# Designing a minibinder for a grapevine phosphotransfer protein

The target was a histidine-containing phosphotransfer protein from Vitis vinifera, a member of a family that relays phosphoryl groups in plant signalling.

Target sequence: MPSLFFWQGILDNQFGIVHSLKEYNSPFFLAEMIPMFSQNVQTILRDLTRTLEKEPVNYYDLEEYCIKLKGCTSSIGARRMALACVTLRQAVDNKNKDGCDSALNGMRHEYQNLQSSLDIILELERRIVSHQA

Starting binder, 83 residues: RRRLRRRVDKIIDLYRREGALDNPAALMQAIAFALGSPRLNFDFIFDFLKSQGLDPDGDDNVSSVTDEFIDAFRDAADEVIDE

Structure prediction before any mutation:
Amino acid sequence: MPSLFFWQGILDNQFGIVHSLKEYNSPFFLAEMIPMFSQNVQTILRDLTRTLEKEPVNYYDLEEYCIKLKGCTSSIGARRMALACVTLRQAVDNKNKDGCDSALNGMRHEYQNLQSSLDIILELERRIVSHQA
Amino acid sequence: RRRLRRRVDKIIDLYRREGALDNPAALMQAIAFALGSPRLNFDFIFDFLKSQGLDPDGDDNVSSVTDEFIDAFRDAADEVIDE
């Protein structure tokens, strides 16, 4: 199951390292960690949206949000999300508002894919824990 | 506390074994997850990296994590959690 998402490029080897942290914490580590990660990403996506809605667009703020989002997503191994950050960063560097809007929509799509994958992983973890009770 | 410090040490040892100490953002994110505080978000990590003279952008080579870096991060995280 995790290898399917790895072959699709949604998650990379860094997620495997983060997943192994449950051995040093608790069997509920992923169920606690994933919501914190999702909240961080949603906050940054909201900030990107709000900044692009302003006139004039502050491309300095967009650049900072891109760096934060890439750092956050790559730290957990969210490879496609991190690559989507590179696409958005290119549009920000060119000060191309239409390009930024398009890249942000693509990033929201990749976030939905990531969240679906994480939900499946959490469901599989719950079934393992339930069978051990 | 001492239990939290021991948990942090185990995470550092894991990342050392995996050869991942050259990615300080990923290490700090892992420590933040293990500490479980919502105040240890990536804004905090981003600001801490900059305070240490590191580039959070990931286009530059990320410096190796030193003992001084880890101690500084631990101290900064403890202050946020104690608030």

The site spanned several target helices. Binder helix 1 lay against target I17, L21 and Y24, helix 2 met a hydrophobic patch at target F29, M33 and F37, and helix 3 and the following loop reached the charged surface around target E64, K68 and K70.

All structures and binding outcomes here were computed, not measured. Each round was compared with the reference, the best design up to that point.

## Round 1: F33M and F42T

Were the binder to take on F33M and F42T, the predicted result would be a loss of binding. Methionine kept target M33 and reached S75, but gave up the target's aromatic F29 and F37. Threonine held target K68 but not G71 or C72. Both probably covered the surface less well than the rings had.

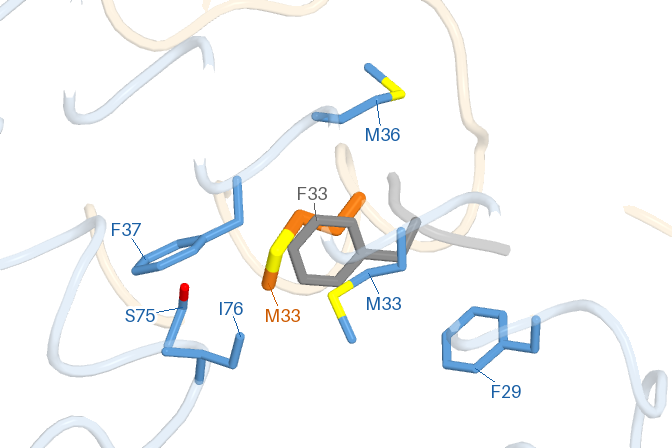
F33M beside target F29, M33, F37 and S75, with the old side chain gray, the new one orange and target residues blue. Dashes in these pictures mark polar contacts in a single prediction; the text follows the consensus of the predictions, so the two can differ.

## Round 2: F46Y

Applied to this binder, F46Y was predicted to benefit binding, and it entered the reference. Either ring rested against target E64, I67 and K68, but tyrosine's hydroxyl plausibly suited these charged surroundings better. Elsewhere, binder F42 gained a backbone hydrogen bond to target N40, while binder D59 lost its salt bridge to target K70.

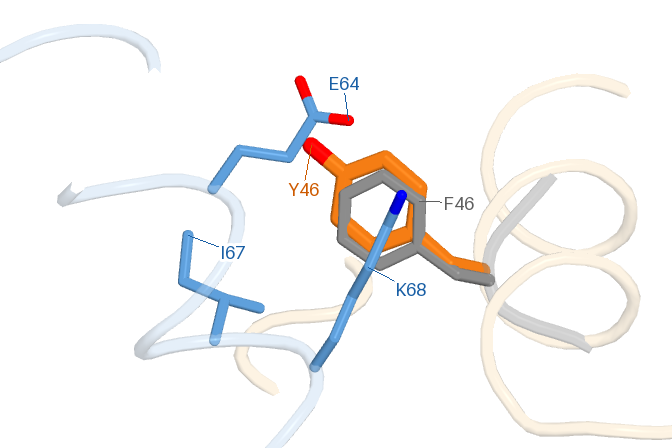
F46Y beside target E64, I67 and K68.

## Round 3: K10E and Q29Y

K10E with Q29Y was expected to weaken the complex greatly. Binder position 10 stayed on target Y24 despite its reversed charge, and tyrosine added target G71 and C72 to glutamine's contact with S75. Binder F42 lost target G71 and its hydrogen bond to N40, though neither replacement could be blamed alone.

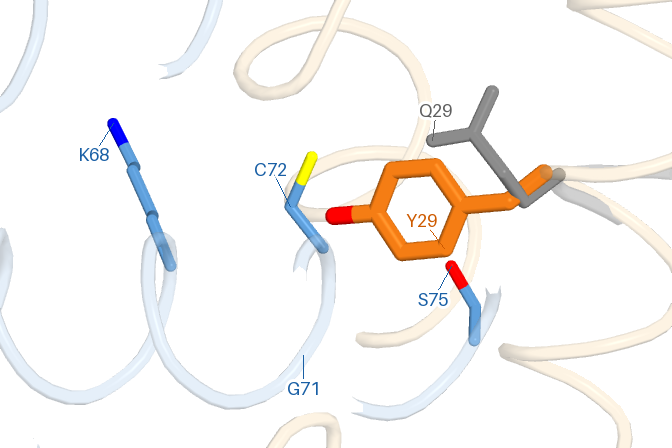
Q29Y beside target G71, C72 and S75.

## Round 4: L14K, Y15F, A25K and N41K

L14K, Y15F, A25K and N41K made the binder far inferior to the reference in predicted binding, and it could not be placed reliably. Binder L14 and Y15 had leaned on target I17, with Y15 hydrogen-bonded to target Q14; the other two positions were peripheral. Removing that hydroxyl and adding charge near a hydrophobic surface may have unsettled helix 1.

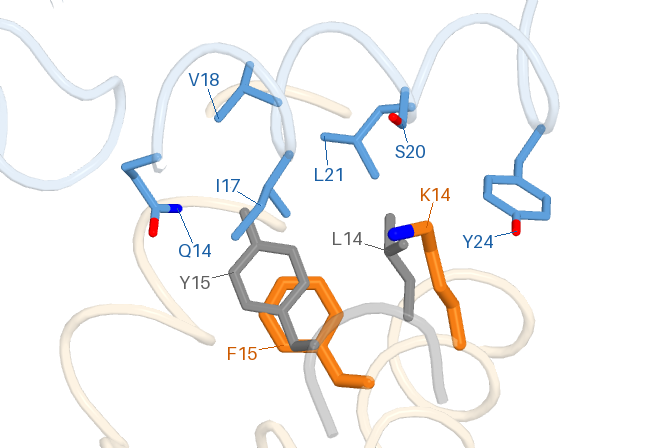
L14K and Y15F laid onto the earlier design's pose, near target Q14, I17 and L21.

## Round 5: K10R, F33L, F42L and Y46E

Taking on K10R, F33L, F42L and Y46E brought a large computed loss of binding, with no trustworthy arrangement of the complex. Binder K10 had touched target Y24, while the rings had covered the hydrophobic patch and the surface around target K68. Removing them together was a likely cause.

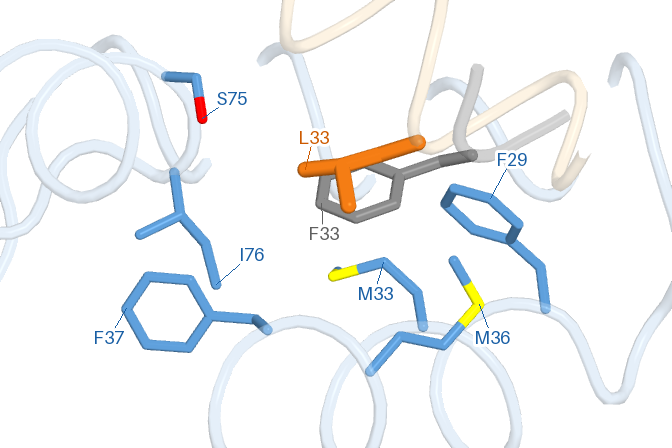
F33L beside target F29, M33, F37 and I76.

## Round 6: Q29Y and A34T

Q29Y and A34T were predicted to be highly detrimental to binding. Binder Q29 had rested on target S75, and binder A34 had only grazed target N25 and F29. The variant had no dependable placement, leaving the loss unexplained.

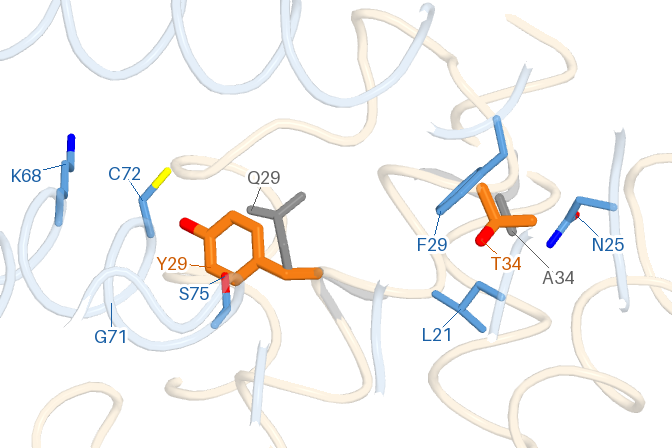
Q29Y and A34T with target N25, F29, C72 and S75.

## Round 7: L14P, E18S, F33L and Y46F

L14P, E18S, F33L and Y46F were expected to weaken the complex severely. Binder positions 14 and 18 drew away from target I17, and proline may have strained helix 1. Leucine gained target M36 but lost F29 and I76. Y46F undid the round 2 replacement, leaving that ring on target K68 alone.

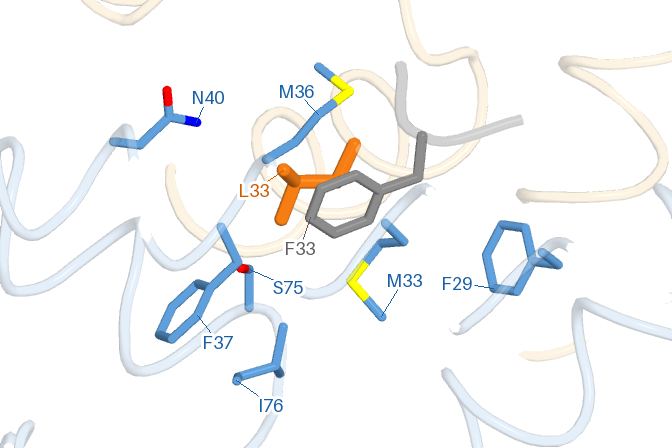
F33L beside target F29, M36, F37 and I76.

## Round 8: E18R and Q29Y

In modelled binding, E18R and Q29Y left the binder well below the reference. Arginine only brushed target I17, where glutamate had packed, and tyrosine again spread onto target G71 and C72. Binder F33 lost target F29, and binder F42 lost target K68 and its hydrogen bond to N40, suggesting that both rings had shifted.

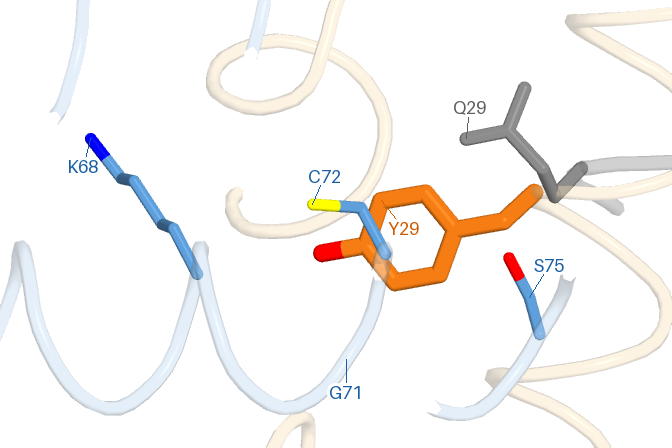
Q29Y beside target K68, G71, C72 and S75.

## Round 9: R7Q and P56I

Were the binder to adopt R7Q and P56I, a large loss of binding would be expected. The contacts did not explain it: where both old residues had made only glancing contact, glutamine hydrogen-bonded to target N25 and isoleucine settled on target I67. Binder D43 did lose target K68, and proline may have been shaping the loop.

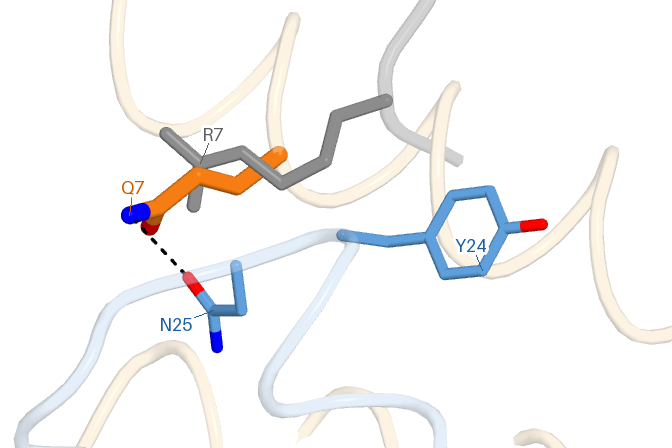
R7Q beside target Y24 and N25.

## Round 10: I11Y and A34R

Applied together, I11Y and A34R were predicted to harm binding greatly, and no reliable complex emerged. Binder I11 had sat against target L21, with binder A34 close to target N25 and F29. The larger side chains may have lacked room.

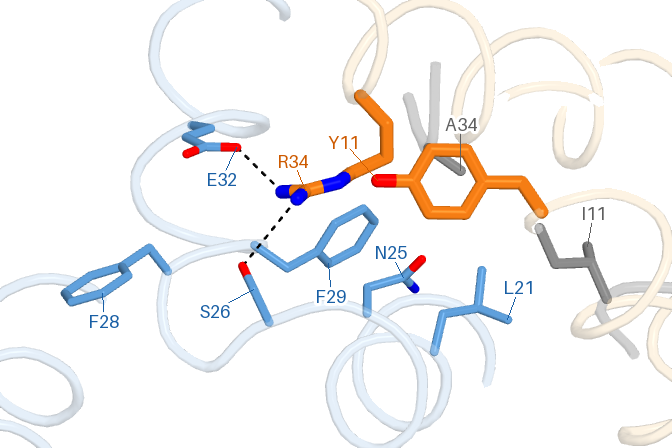
A34R and I11Y with target L21, N25 and F29.

## Round 11: E18R and F69Q

E18R and F69Q were expected to strengthen the complex, and both were carried forward. Arginine lay on target I17 as glutamate had, presumably through its nonpolar stem, while binder position 69 had no lasting target contact before or after. Helix 1 gained packing on target L21 and N25 but lost its hydrogen bond to Q14, so the source of the gain was unclear.

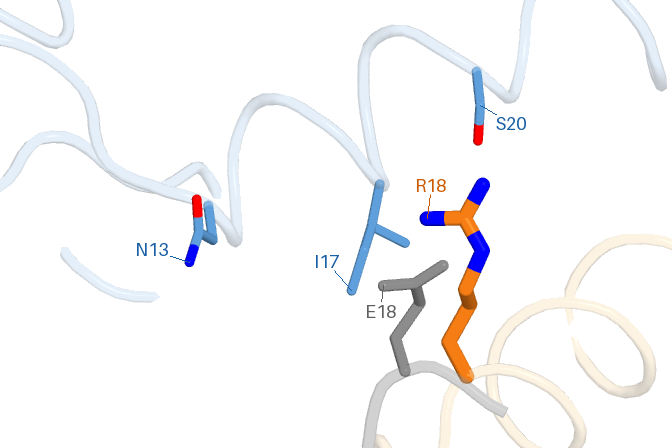
E18R beside target N13, I17 and S20.

## Round 12: F42E and D59W

F42E and D59W made predicted binding far inferior to that of the reference, with no credible placement. Binder F42 had covered target N40, K68, G71 and C72, and binder D59 had regained its salt bridge to target K70. Glutamate probably could not match the ring's packing, and tryptophan could not supply the charge.

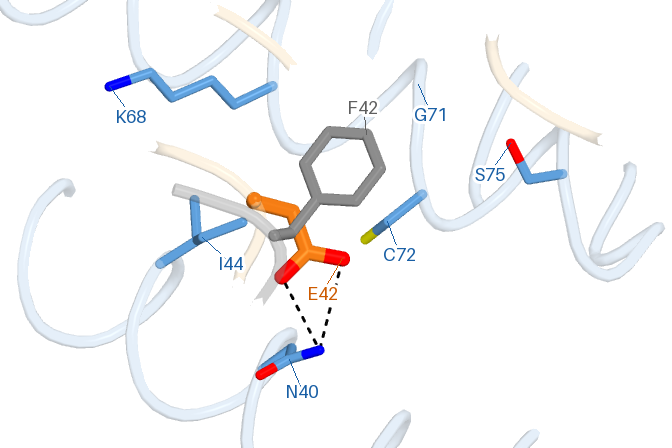
F42E beside target N40, K68, G71 and C72.

## Round 13: L14A and F33Q

With L14A and F33Q, the computed result was a loss of binding. Alanine kept target Y24 but no longer reached L21. Glutamine hydrogen-bonded to the backbone of target E32 yet surrendered M36, F37 and I76, apparently a poor trade in a hydrophobic patch.

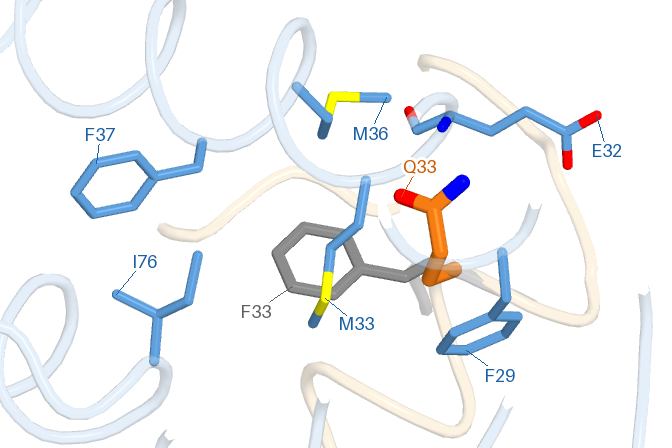
F33Q beside target E32, M36, F37 and I76.

## Round 14: A30S and A34T

A30S and A34T were predicted to help binding, and both joined the reference. Like the alanines, these small residues only skimmed the target, serine near V18 and L21, threonine near N25 and F29. The benefit may have been indirect: binder Y15 recovered its hydrogen bond to target Q14 and binder I11 reached target Y24, although other helix 1 contacts lapsed.

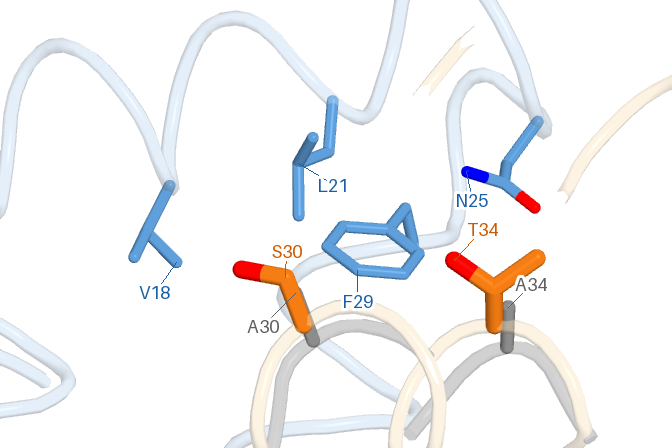
A30S and A34T with target V18, L21, N25 and F29.

## Round 15: R7S, A25S, F33H and F42L

R7S, A25S, F33H and F42L were expected to leave the complex much weaker. The serines hydrogen-bonded to the target's Y24 backbone and S75. However, histidine lost target M36, F37 and I76, and leucine lost target K68 and G71. Polar contacts again seemed unable to repay lost packing.

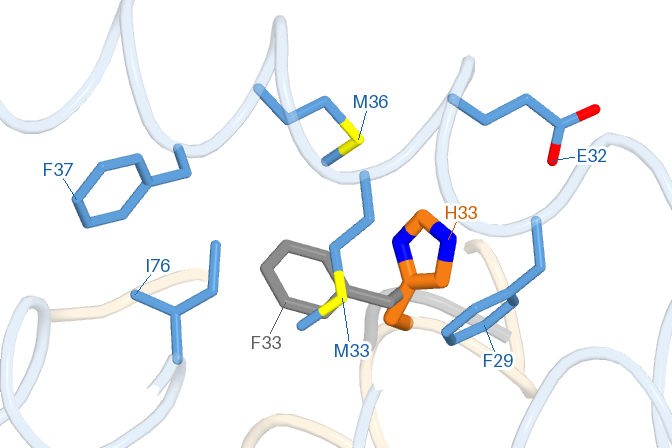
F33H beside target F29, M36, F37 and I76.

## Round 16: Y15G and R17E

In predicted binding, Y15G and R17E put the binder far behind the reference. Both positions let go of the target, costing tyrosine's contacts with target Q14 and I17 and arginine's hydrogen bond to target Y24. Glycine may also have loosened the helix.

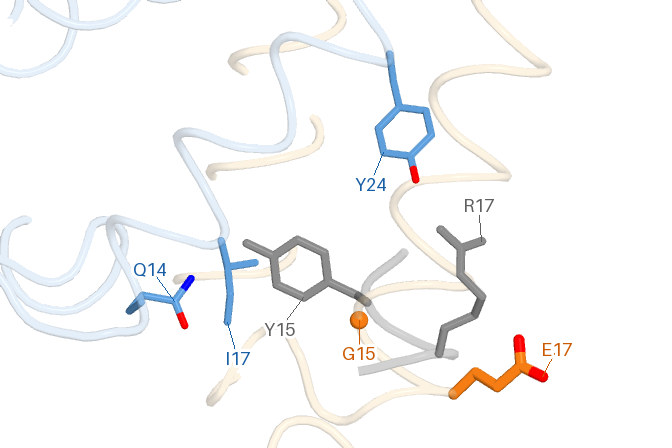
Y15G and R17E with target Q14, I17 and Y24.

## Round 17: Q29Y, S37D, D43N and D57H

Taking on Q29Y, S37D, D43N and D57H gave a predicted improvement in binding, and all were kept. Tyrosine held target S75 and added C72, while aspartate lost serine's faint contact with target M36. Asparagine turned a salt bridge with target K68 into a hydrogen bond, and histidine preserved the contacts with target I67 and K70. No single replacement could be credited, but Q29Y's earlier setbacks evidently depended on its companions or the surrounding design.

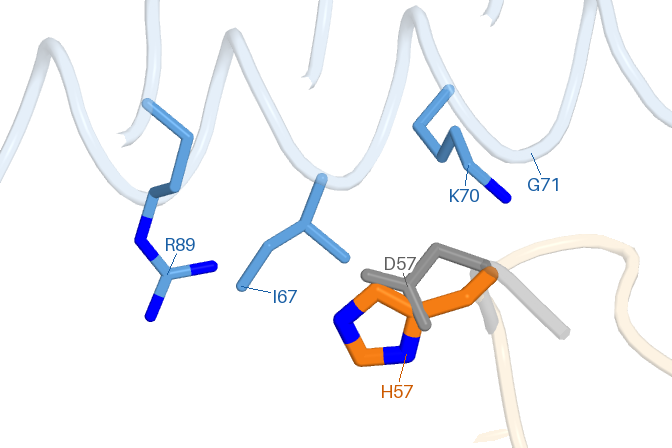
D57H beside target I67, K70 and R89.

## What this target wants from a binder

The round 17 design was the best overall, with a confidently modelled interface and far better predicted binding than the start. It carried E18R, Q29Y, A30S, A34T, S37D, D43N, F46Y, D57H and F69Q.

Final sequence: RRRLRRRVDKIIDLYRRRGALDNPAALMYSIAFTLGDPRLNFNFIYDFLKSQGLDPHGDDNVSSVTDEQIDAFRDAADEVIDE

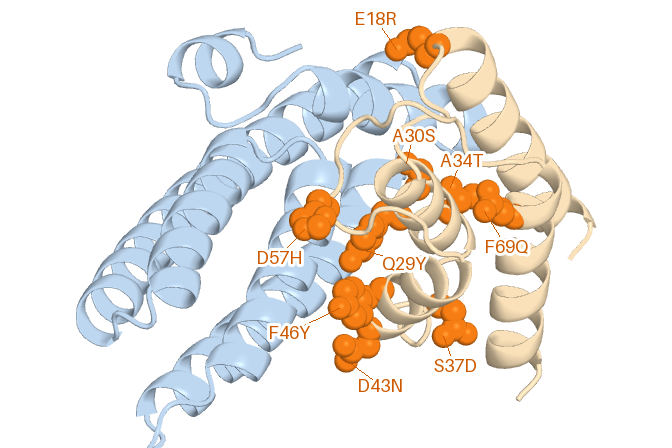
The final complex, with the target pale blue, the binder pale orange and side chains that differ from the start as orange spheres.

The predictions favored aromatic anchors on the binder: F33 in the patch formed by target F29, M33, M36, F37 and I76, F42 between target N40 and K68, and Y46 against target E64, I67 and K68. Only F46Y was tested alone, but every variant lacking binder F33 or F42 fared worse.

Around these anchors, the favored binder kept hydrophobic I11 and L14 facing target L21 and Y24. Binder Y15 and R17 supplied hydrogen bonds to target Q14 and Y24, and acidic binder D59 paired with target K70. Small side chains suited binder positions 30 and 34.

The predictions argued against shrinking the anchors or trading them for polar chains, even for extra hydrogen bonds. More tentatively, since these came with other replacements, they disfavored proline or glycine within helix 1, added bulk at binder positions 11 and 34, and the loss of binder P56.